# Mutating a helical minibinder against a DUF2924 protein

An arginine projects from one of the target's helices, where a phenylalanine, a glutamate and another arginine from the binder all meet it. The target is a DUF2924 domain-containing protein from Pseudoroseomonas, possibly just one domain of it, and the 88-residue minibinder lies against it with two helices.

Target sequence: MSDLKNSTADFTDDGAWMRSQLERIGETQAGLARFLQRNGDNRELTNIERSIRRMTAGDARVSGEMRAILGILRKRHERAAYQAQFLDWDDVDGVPTATTHDGYTLRITPQKGSRWLAQVDHHGTGYSVTFRPWEASVEKAKAVAMSMLDEARRRPETGR

Starting binder: MRLAFLIERVEDLKELIEYYERARRRNKGGGENSSSLKVIRRLIQQFADDFLFEVEEEEEESSSDDEEVYERIREVVEEYKERLRAAR

The two are predicted to dock like this:
């Protein structure tokens, strides 16, 4: 019964899988922790962060619930990427820009280092949200902007 | 082409609802939900609401007489939303 650390769980494959899922959906470990908390996870933020860090490092198994959450987020991202294809993107001075029939403008502003700034504005209400610059393809940036639009549309005051 | 994507999303929603129902049954005796199940339920609700918006937009852009197909899809999604509420 002596030394279990040499025979205990090594979840390296789980950790690599989880890191891959986070990259696919454009999310950081810290971002995922905050997302969980604002969406009903009642744990203290530092405990959520520790749990995520252990899973991504391969020190803990990725739970079935975490796999389900990441699966939903990946499907959400895939939907956003698919829908973004049907927006009328136009290149306005190097900035991919799209407008929607319900008054939104999406802008994907290039930044140094292959980074993109995503912005969603609604002219009629003055609503405006910006996603921090991050390294991504323009296609991933468009998917993120579409996800930001989906979030904006869920708000009662902007969904009208 | 976009109709086929909507049909795939109906199946995705079905699978999510069935997963949640099974997970809730495991917690029946406890009476309290784990934090993860609360998150999952909320995300499934958002999935359904986003999907209904997409269905409305797709129907408005359609030039076909598939009106009954879109209405059936909405009815199925609303039924799944009711199942989600009932499983809470």
């Amino acid at each position: 019964m002596s030394d279990l650390k040499n025979s205990t769980a090594d979840f390296t494959d789980d950790g690599a899988w989880m890191r891959s899922q986070l990259e696919r959906i454009g999310e950081t470990q810290a971002g995922l922790a905050r997302f969980l908390q604002r969406n009903g996870d009642n744990r203290e933020l530092t405990n959520i962060e520790r749990s995520i860090r252990r899973m991504t490092a391969g020190d803990a198994r990725v739970s079935g619930e975490m796999r389900a959450i990441l699966g939903i987020l990946r499907k959400r991202h895939e939907r956003a990427a698919y829908q973004a294809q049907f927006l009328d993107w136009d290149d306005v001075d190097g900035v991919p820009t799209a407008t929607t029939h319900d008054g939104y403008t999406l802008r994907i502003t290039p930044q140094k280092g292959s980074r993109w700034l995503a912005q969603v504005d609604h002219h009629g209400t003055g609503y405006s949200v910006t996603f921090r610059p991050w390294e991504a393809s323009v296609e991933k940036a468009k998917a993120v902007a579409m996800s930001m639009l989906d979030e904006a549309r869920r708000r009662p005051e902007t969904g009208r | 082409m976009r109709l086929a994507f909507l049909i795939e999303r109906v199946e995705d929603l079905k699978e999510l609802i069935e997963y949640y129902e099974r997970a809730r049954r495991r917690n029946k005796g406890g009476g309290e939900n784990s934090s993860s199940l609360k998150v999952i339920r909320r995300l499934i609700q958002q999935f359904a609401d986003d999907f209904l918006f997409e269905v409305e937009e797709e129907e408005e852009e359609s030039s076909s007489d598939d009106e009954e197909v879109y209405e059936r899809i909405r009815e199925v999604v609303e039924e799944y939303k009711e199942r989600l509420r009932a499983a809470r």

Every structure and effect on binding here is a prediction model's guess, presumably sensible but never measured. Each variant mutates the incumbent, the best binder so far, and is compared with it.

## L16M+G30E+E54D

The modelled interface improves with L16M+G30E+E54D. In helix 1, methionine keeps leucine's contact with target I72 and also reaches K75. In helix 2, the shorter D54 retains the salt bridge to target R79 but leaves Q83, while binder D50 settles against R79. Loop position 30 has no lasting contact. No single mutation can take the credit, and all three carry forward in the new incumbent.

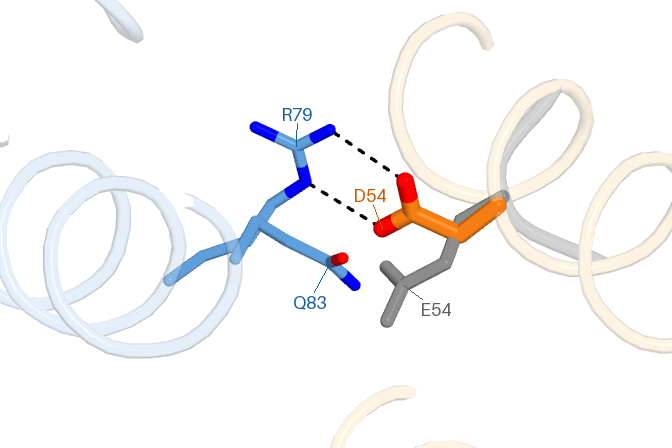
E54D beside target R79 and Q83, with the old side chain gray, the new one orange and target residues blue. In every panel, a dashed line is a polar contact in that particular model; a bond that most other predictions lack is treated as absent in the text.

## K38P+V39L+L43D

K38P+V39L+L43D is predicted to weaken binding severely, and the binder can no longer be placed reliably. Its L43 previously rested on target F35 and I72. Burying a charge there is a likely cause, as is a proline disrupting helix 2.

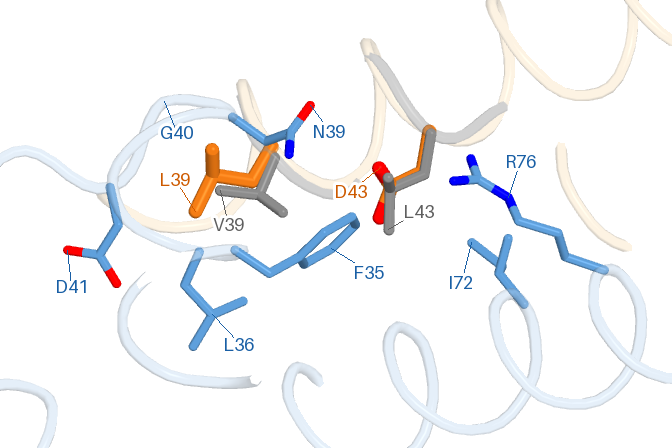
L43D and V39L, overlaid on the incumbent's pose, near target F35, N39, D41 and I72.

## R42K+I44A

Predicted affinity falls with R42K+I44A. Lysine trades arginine's hydrogen bond to target N39 for one to the R38 backbone, and alanine gives up a glancing contact with target I72. Either loss could matter.

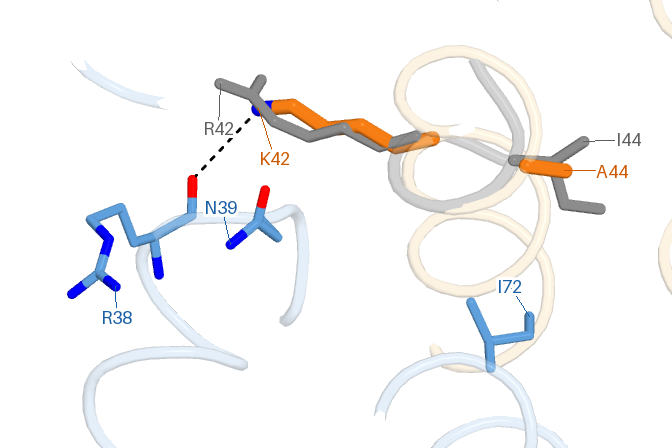
R42K and I44A with target R38, N39 and I72.

## L3I+R9Y+E32R

L3I+R9Y+E32R leaves predicted affinity about the same. Tyrosine removes a positive charge near target K75 and leans on R79, without evident net benefit. Binder positions 3 and 32 stay off the interface, and the incumbent is kept.

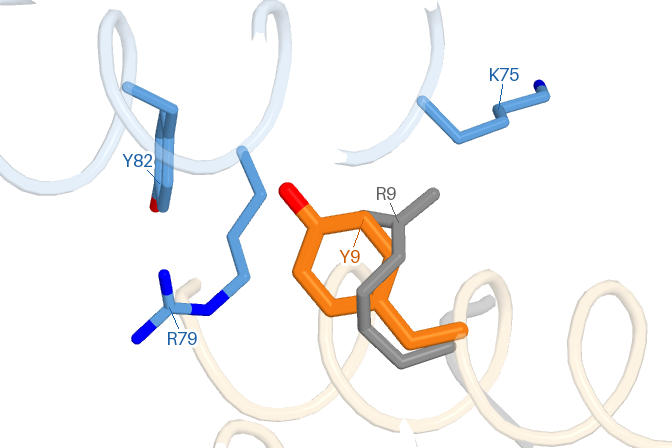
R9Y among target K75, R79 and Y82.

## R2Y+M16I+D50Q

With R2Y+M16I+D50Q, the modelled interface deteriorates sharply. Isoleucine preserves methionine's contacts, while the loop tyrosine loses arginine's hold on target F86. Neutral Q50 cannot keep the salt bridge to target R154, making it the leading suspect.

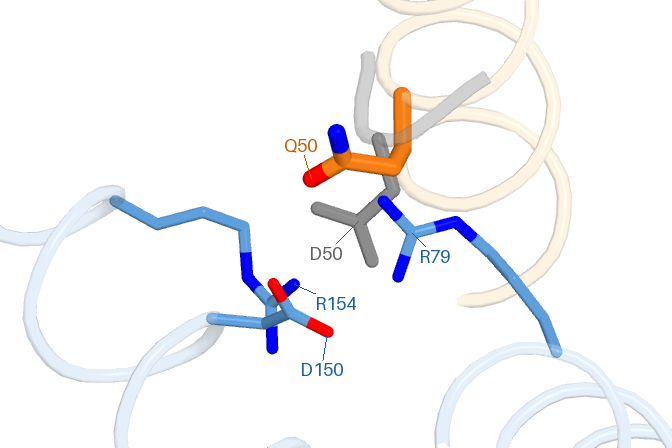
D50Q facing target R79, D150 and R154.

## E32R+V39I

E32R+V39I is expected to make little difference. Isoleucine covers the same target residues as valine, N39 through D41 and I69, so an extra methyl group seems to fit. Binder S34 and S36 gain hydrogen bonds to target E65, but the incumbent stands.

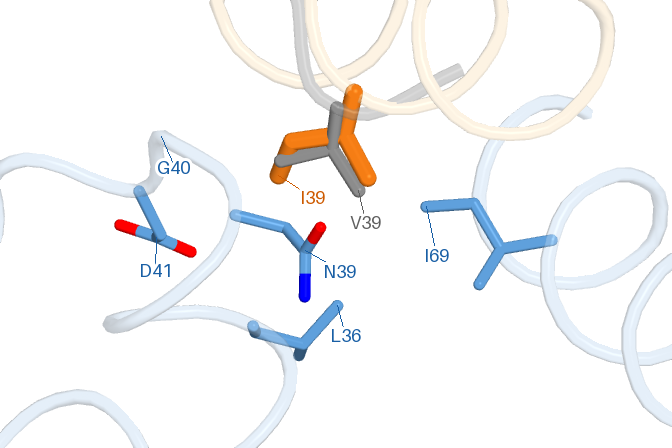
V39I against target N39, G40, D41 and I69.

## R2Q+F47V+E57Q

Predicted affinity holds steady with R2Q+F47V+E57Q. Binder position 2 leaves target F86, position 47 shifts from target K75 to R76, and position 57 loses its hydrogen bond to target H101. The original contacts appear dispensable here.

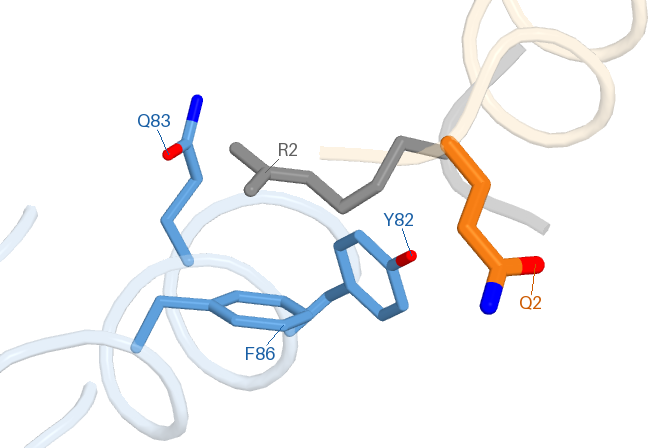
R2Q near target Y82, Q83 and F86.

## R9Y+R26E

R9Y+R26E has little effect on predicted binding. Tyrosine again replaces a charge near target K75 with packing against R79, and binder position 26, further along helix 1, makes no lasting contact. Neither mutation is adopted.

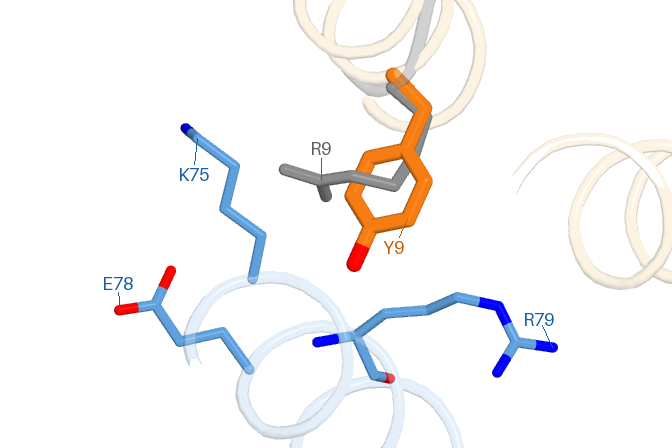
R9Y beside target K75, E78 and R79.

## F5N+L6Y

F5N+L6Y is predicted to strengthen binding. In helix 1, asparagine keeps phenylalanine's contact with target Y82 but releases R79, while position 6 stays off the interface. Binder R9 moves from target K75 toward R79 and gains a hydrogen bond to Q83, perhaps because its smaller neighbor leaves room. The mutations' contributions cannot be separated, and both enter the new incumbent.

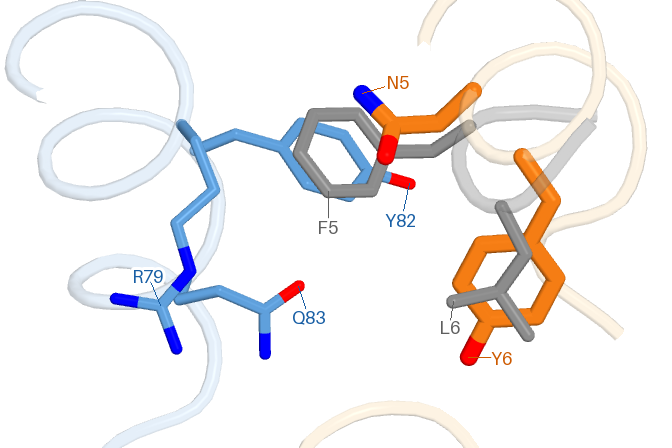
F5N and L6Y with target R79, Y82 and Q83.

## R9Y+N33S+S35I

Predicted affinity decreases with R9Y+N33S+S35I. Isoleucine touches target D41 as serine did, and binder loop position 33 remains uninvolved. Replacing binder R9 now costs the hydrogen bond to target Q83, which may explain the contrast with earlier R9Y variants: a mutation's effect can depend on its background.

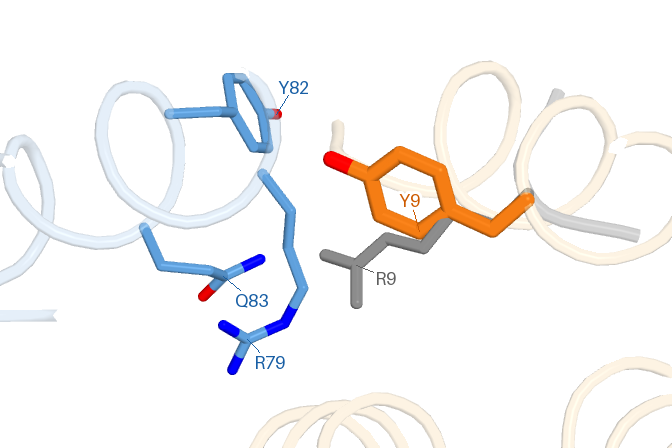
R9Y near target R79, Y82 and Q83.

## R2E+S35I+Q46E

R2E+S35I+Q46E is expected to hurt. In helix 2, E46 replaces a hydrogen bond to target R76 with salt bridges to R76 and R154, and I35 adds contact with target N42. However, binder position 2 trades packing on target Y82 and F86 for a backbone hydrogen bond to Y82, and binder R9 loses its bond to Q83. New salt bridges do not guarantee a net gain.

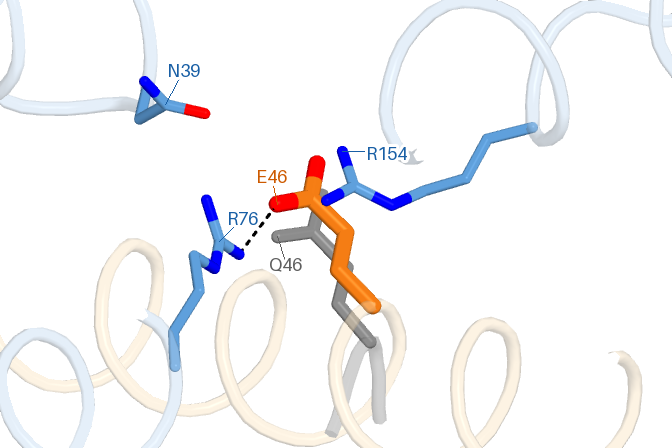
Q46E with target N39, R76 and R154.

## K38E+R42L+D50P

Predicted affinity falls steeply with K38E+R42L+D50P. Binder position 38 stays marginal, but leucine cannot keep the hydrogen bond to target N39. Proline removes the salt bridge to target R154 and may distort helix 2, consistent with binder F53 leaving R153 and binder D54 losing its bridge to R79.

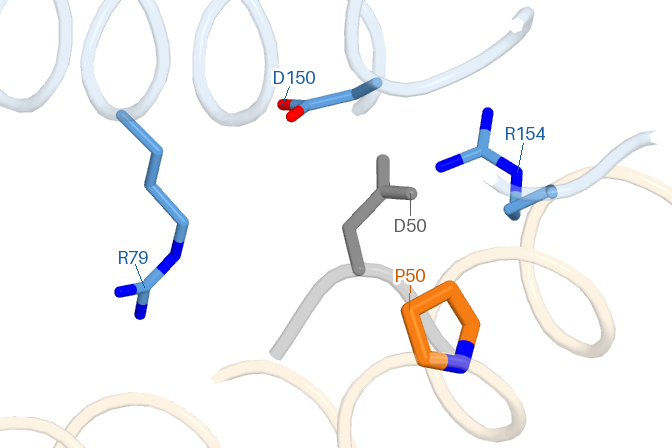
D50P beside target R79, D150 and R154.

## R9F+Y19P+D54E

The modelled interface deteriorates with R9F+Y19P+D54E. Glutamate reproduces aspartate's contacts, which points toward the other mutations. Phenylalanine cannot hydrogen-bond to target Q83, and proline, a poor fit within helix 1, loses tyrosine's contacts with target G64 and A68.

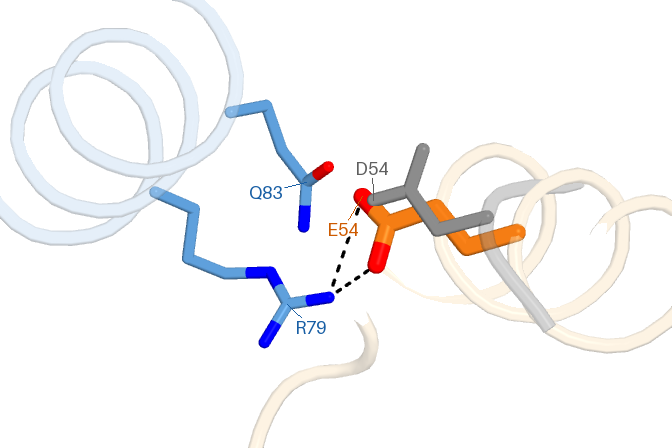
D54E next to target R79 and Q83.

## N5Q+Y19R+E56R

N5Q+Y19R+E56R is predicted to weaken binding. Glutamine still touches target Y82, and binder position 56 remains uninvolved. R19 lies against target A68 but lacks tyrosine's hydrogen bond to the G64 backbone, a plausible cause.

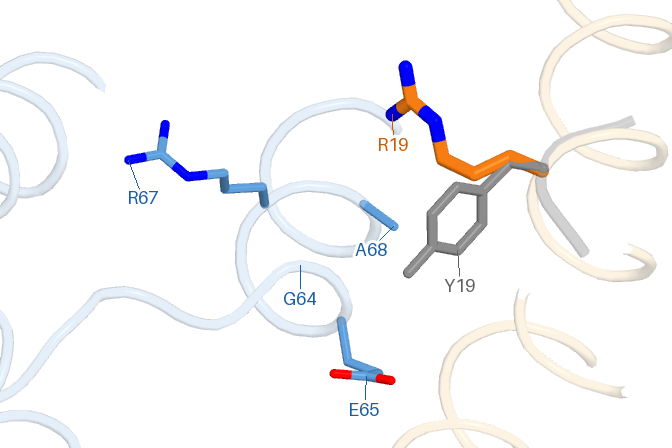
Y19R near target G64, E65, R67 and A68.

## V39S+R42H+D50Q

V39S+R42H+D50Q is expected to hurt badly, and no dependable binding arrangement emerges. The replaced helix 2 residues supplied packing on target I69, a hydrogen bond to N39 and a salt bridge to R154. Disturbing them together probably leaves that helix too little support.

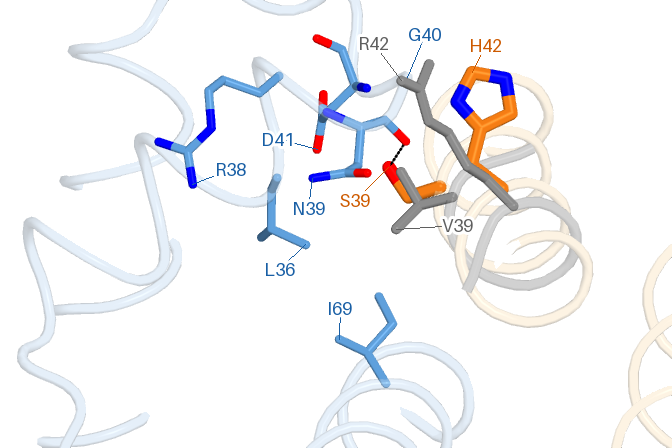
V39S and R42H with target R38, N39, D41 and I69.

## K38W+F53V

With K38W+F53V, predicted affinity decreases. Tryptophan only grazes target N39 and G40, as lysine did. Valine loses phenylalanine's contact with target R153, suggesting that a broad ring suits that arginine, though binder R2, N5 and R9 also lose contacts.

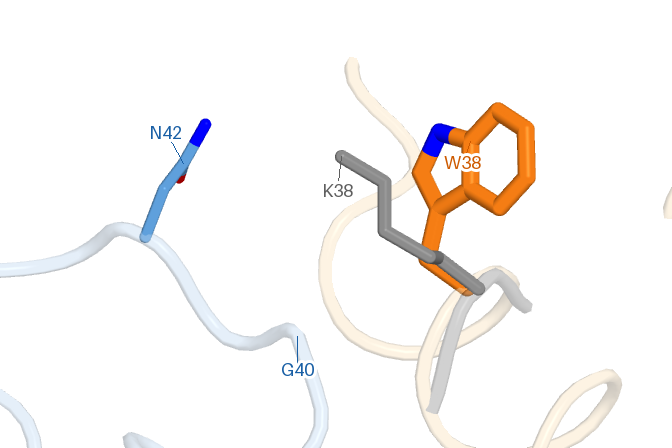
K38W near target G40 and N42.

## R2D+R9Y+Q46E

Predicted affinity falls with R2D+R9Y+Q46E. Glutamate again bridges target R76 and R154, while aspartate gives up packing on target Y82 and F86, and tyrosine forfeits the bond to target Q83. Both Q46E variants share these losses, so its own effect remains unknown.

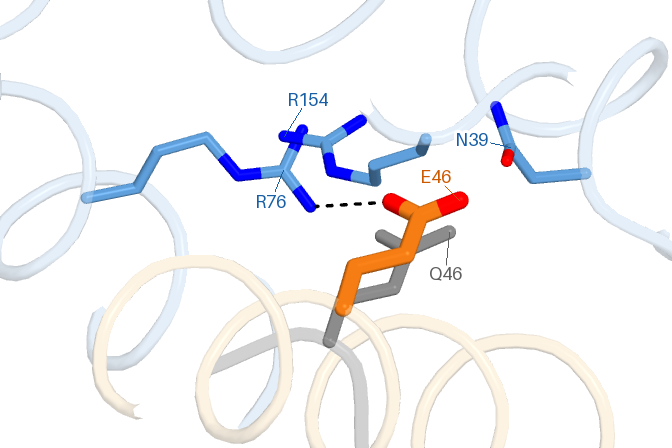
Q46E facing target N39, R76 and R154.

## L43V+D50N+E57L

The modelled interface deteriorates greatly with L43V+D50N+E57L. Valine still reaches target F35 and I72, and leucine loses the hydrogen bond to target H101, which earlier seemed expendable. Asparagine resembles aspartate in size but loses the salt bridge to target R154, suggesting that charge matters at binder position 50.

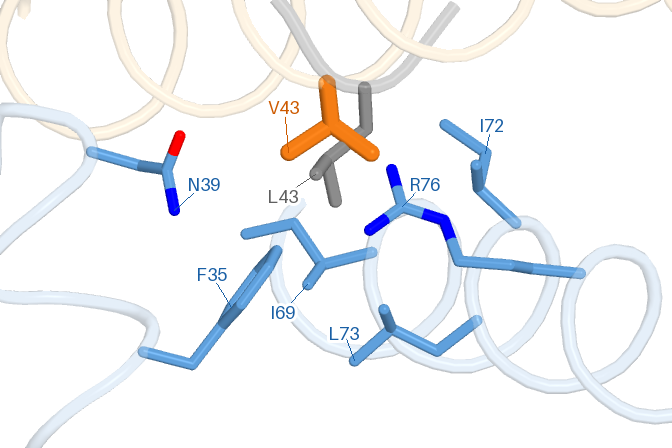
L43V among target F35, I69, I72 and L73.

## What the predictions favor

The best design overall carries F5N+L6Y+L16M+G30E+E54D. Its interface is confidently modelled, and its predicted affinity exceeds that of the starting binder.

Final binder: MRLANYIERVEDLKEMIEYYERARRRNKGEGENSSSLKVIRRLIQQFADDFLFDVEEEEEESSSDDEEVYERIREVVEEYKERLRAAR

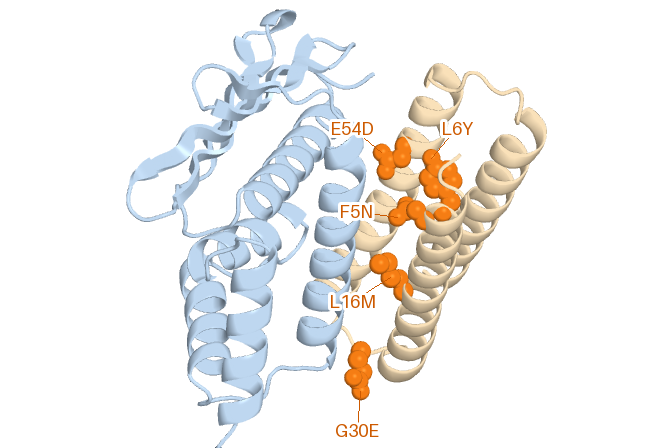
The final complex, with the target pale blue, the binder pale orange and the mutated side chains as orange spheres.

Along binder helix 2, the predictions favor acids facing the target's arginines. D50, paired with target R154, has the strongest case: every variant replacing it fares far worse, although none changes it alone. Either acid at binder position 54 reaches target R79. The helix also favors valine or isoleucine at 39, hydrophobic L43 against target F35 and I72, R42 bonding to target N39, and aromatic F53 against target R153.

Along binder helix 1, the favored combination is N5 with Y6, R9 bonding to target Q83, M16 across target I72 and K75, and Y19 reaching the backbone of target G64.

The predictions argue against prolines in either helix, a charge at binder position 43, a neutral residue at 50, and trading established contacts for extra salt bridges. Because every variant combines mutations, each of these preferences remains an inference.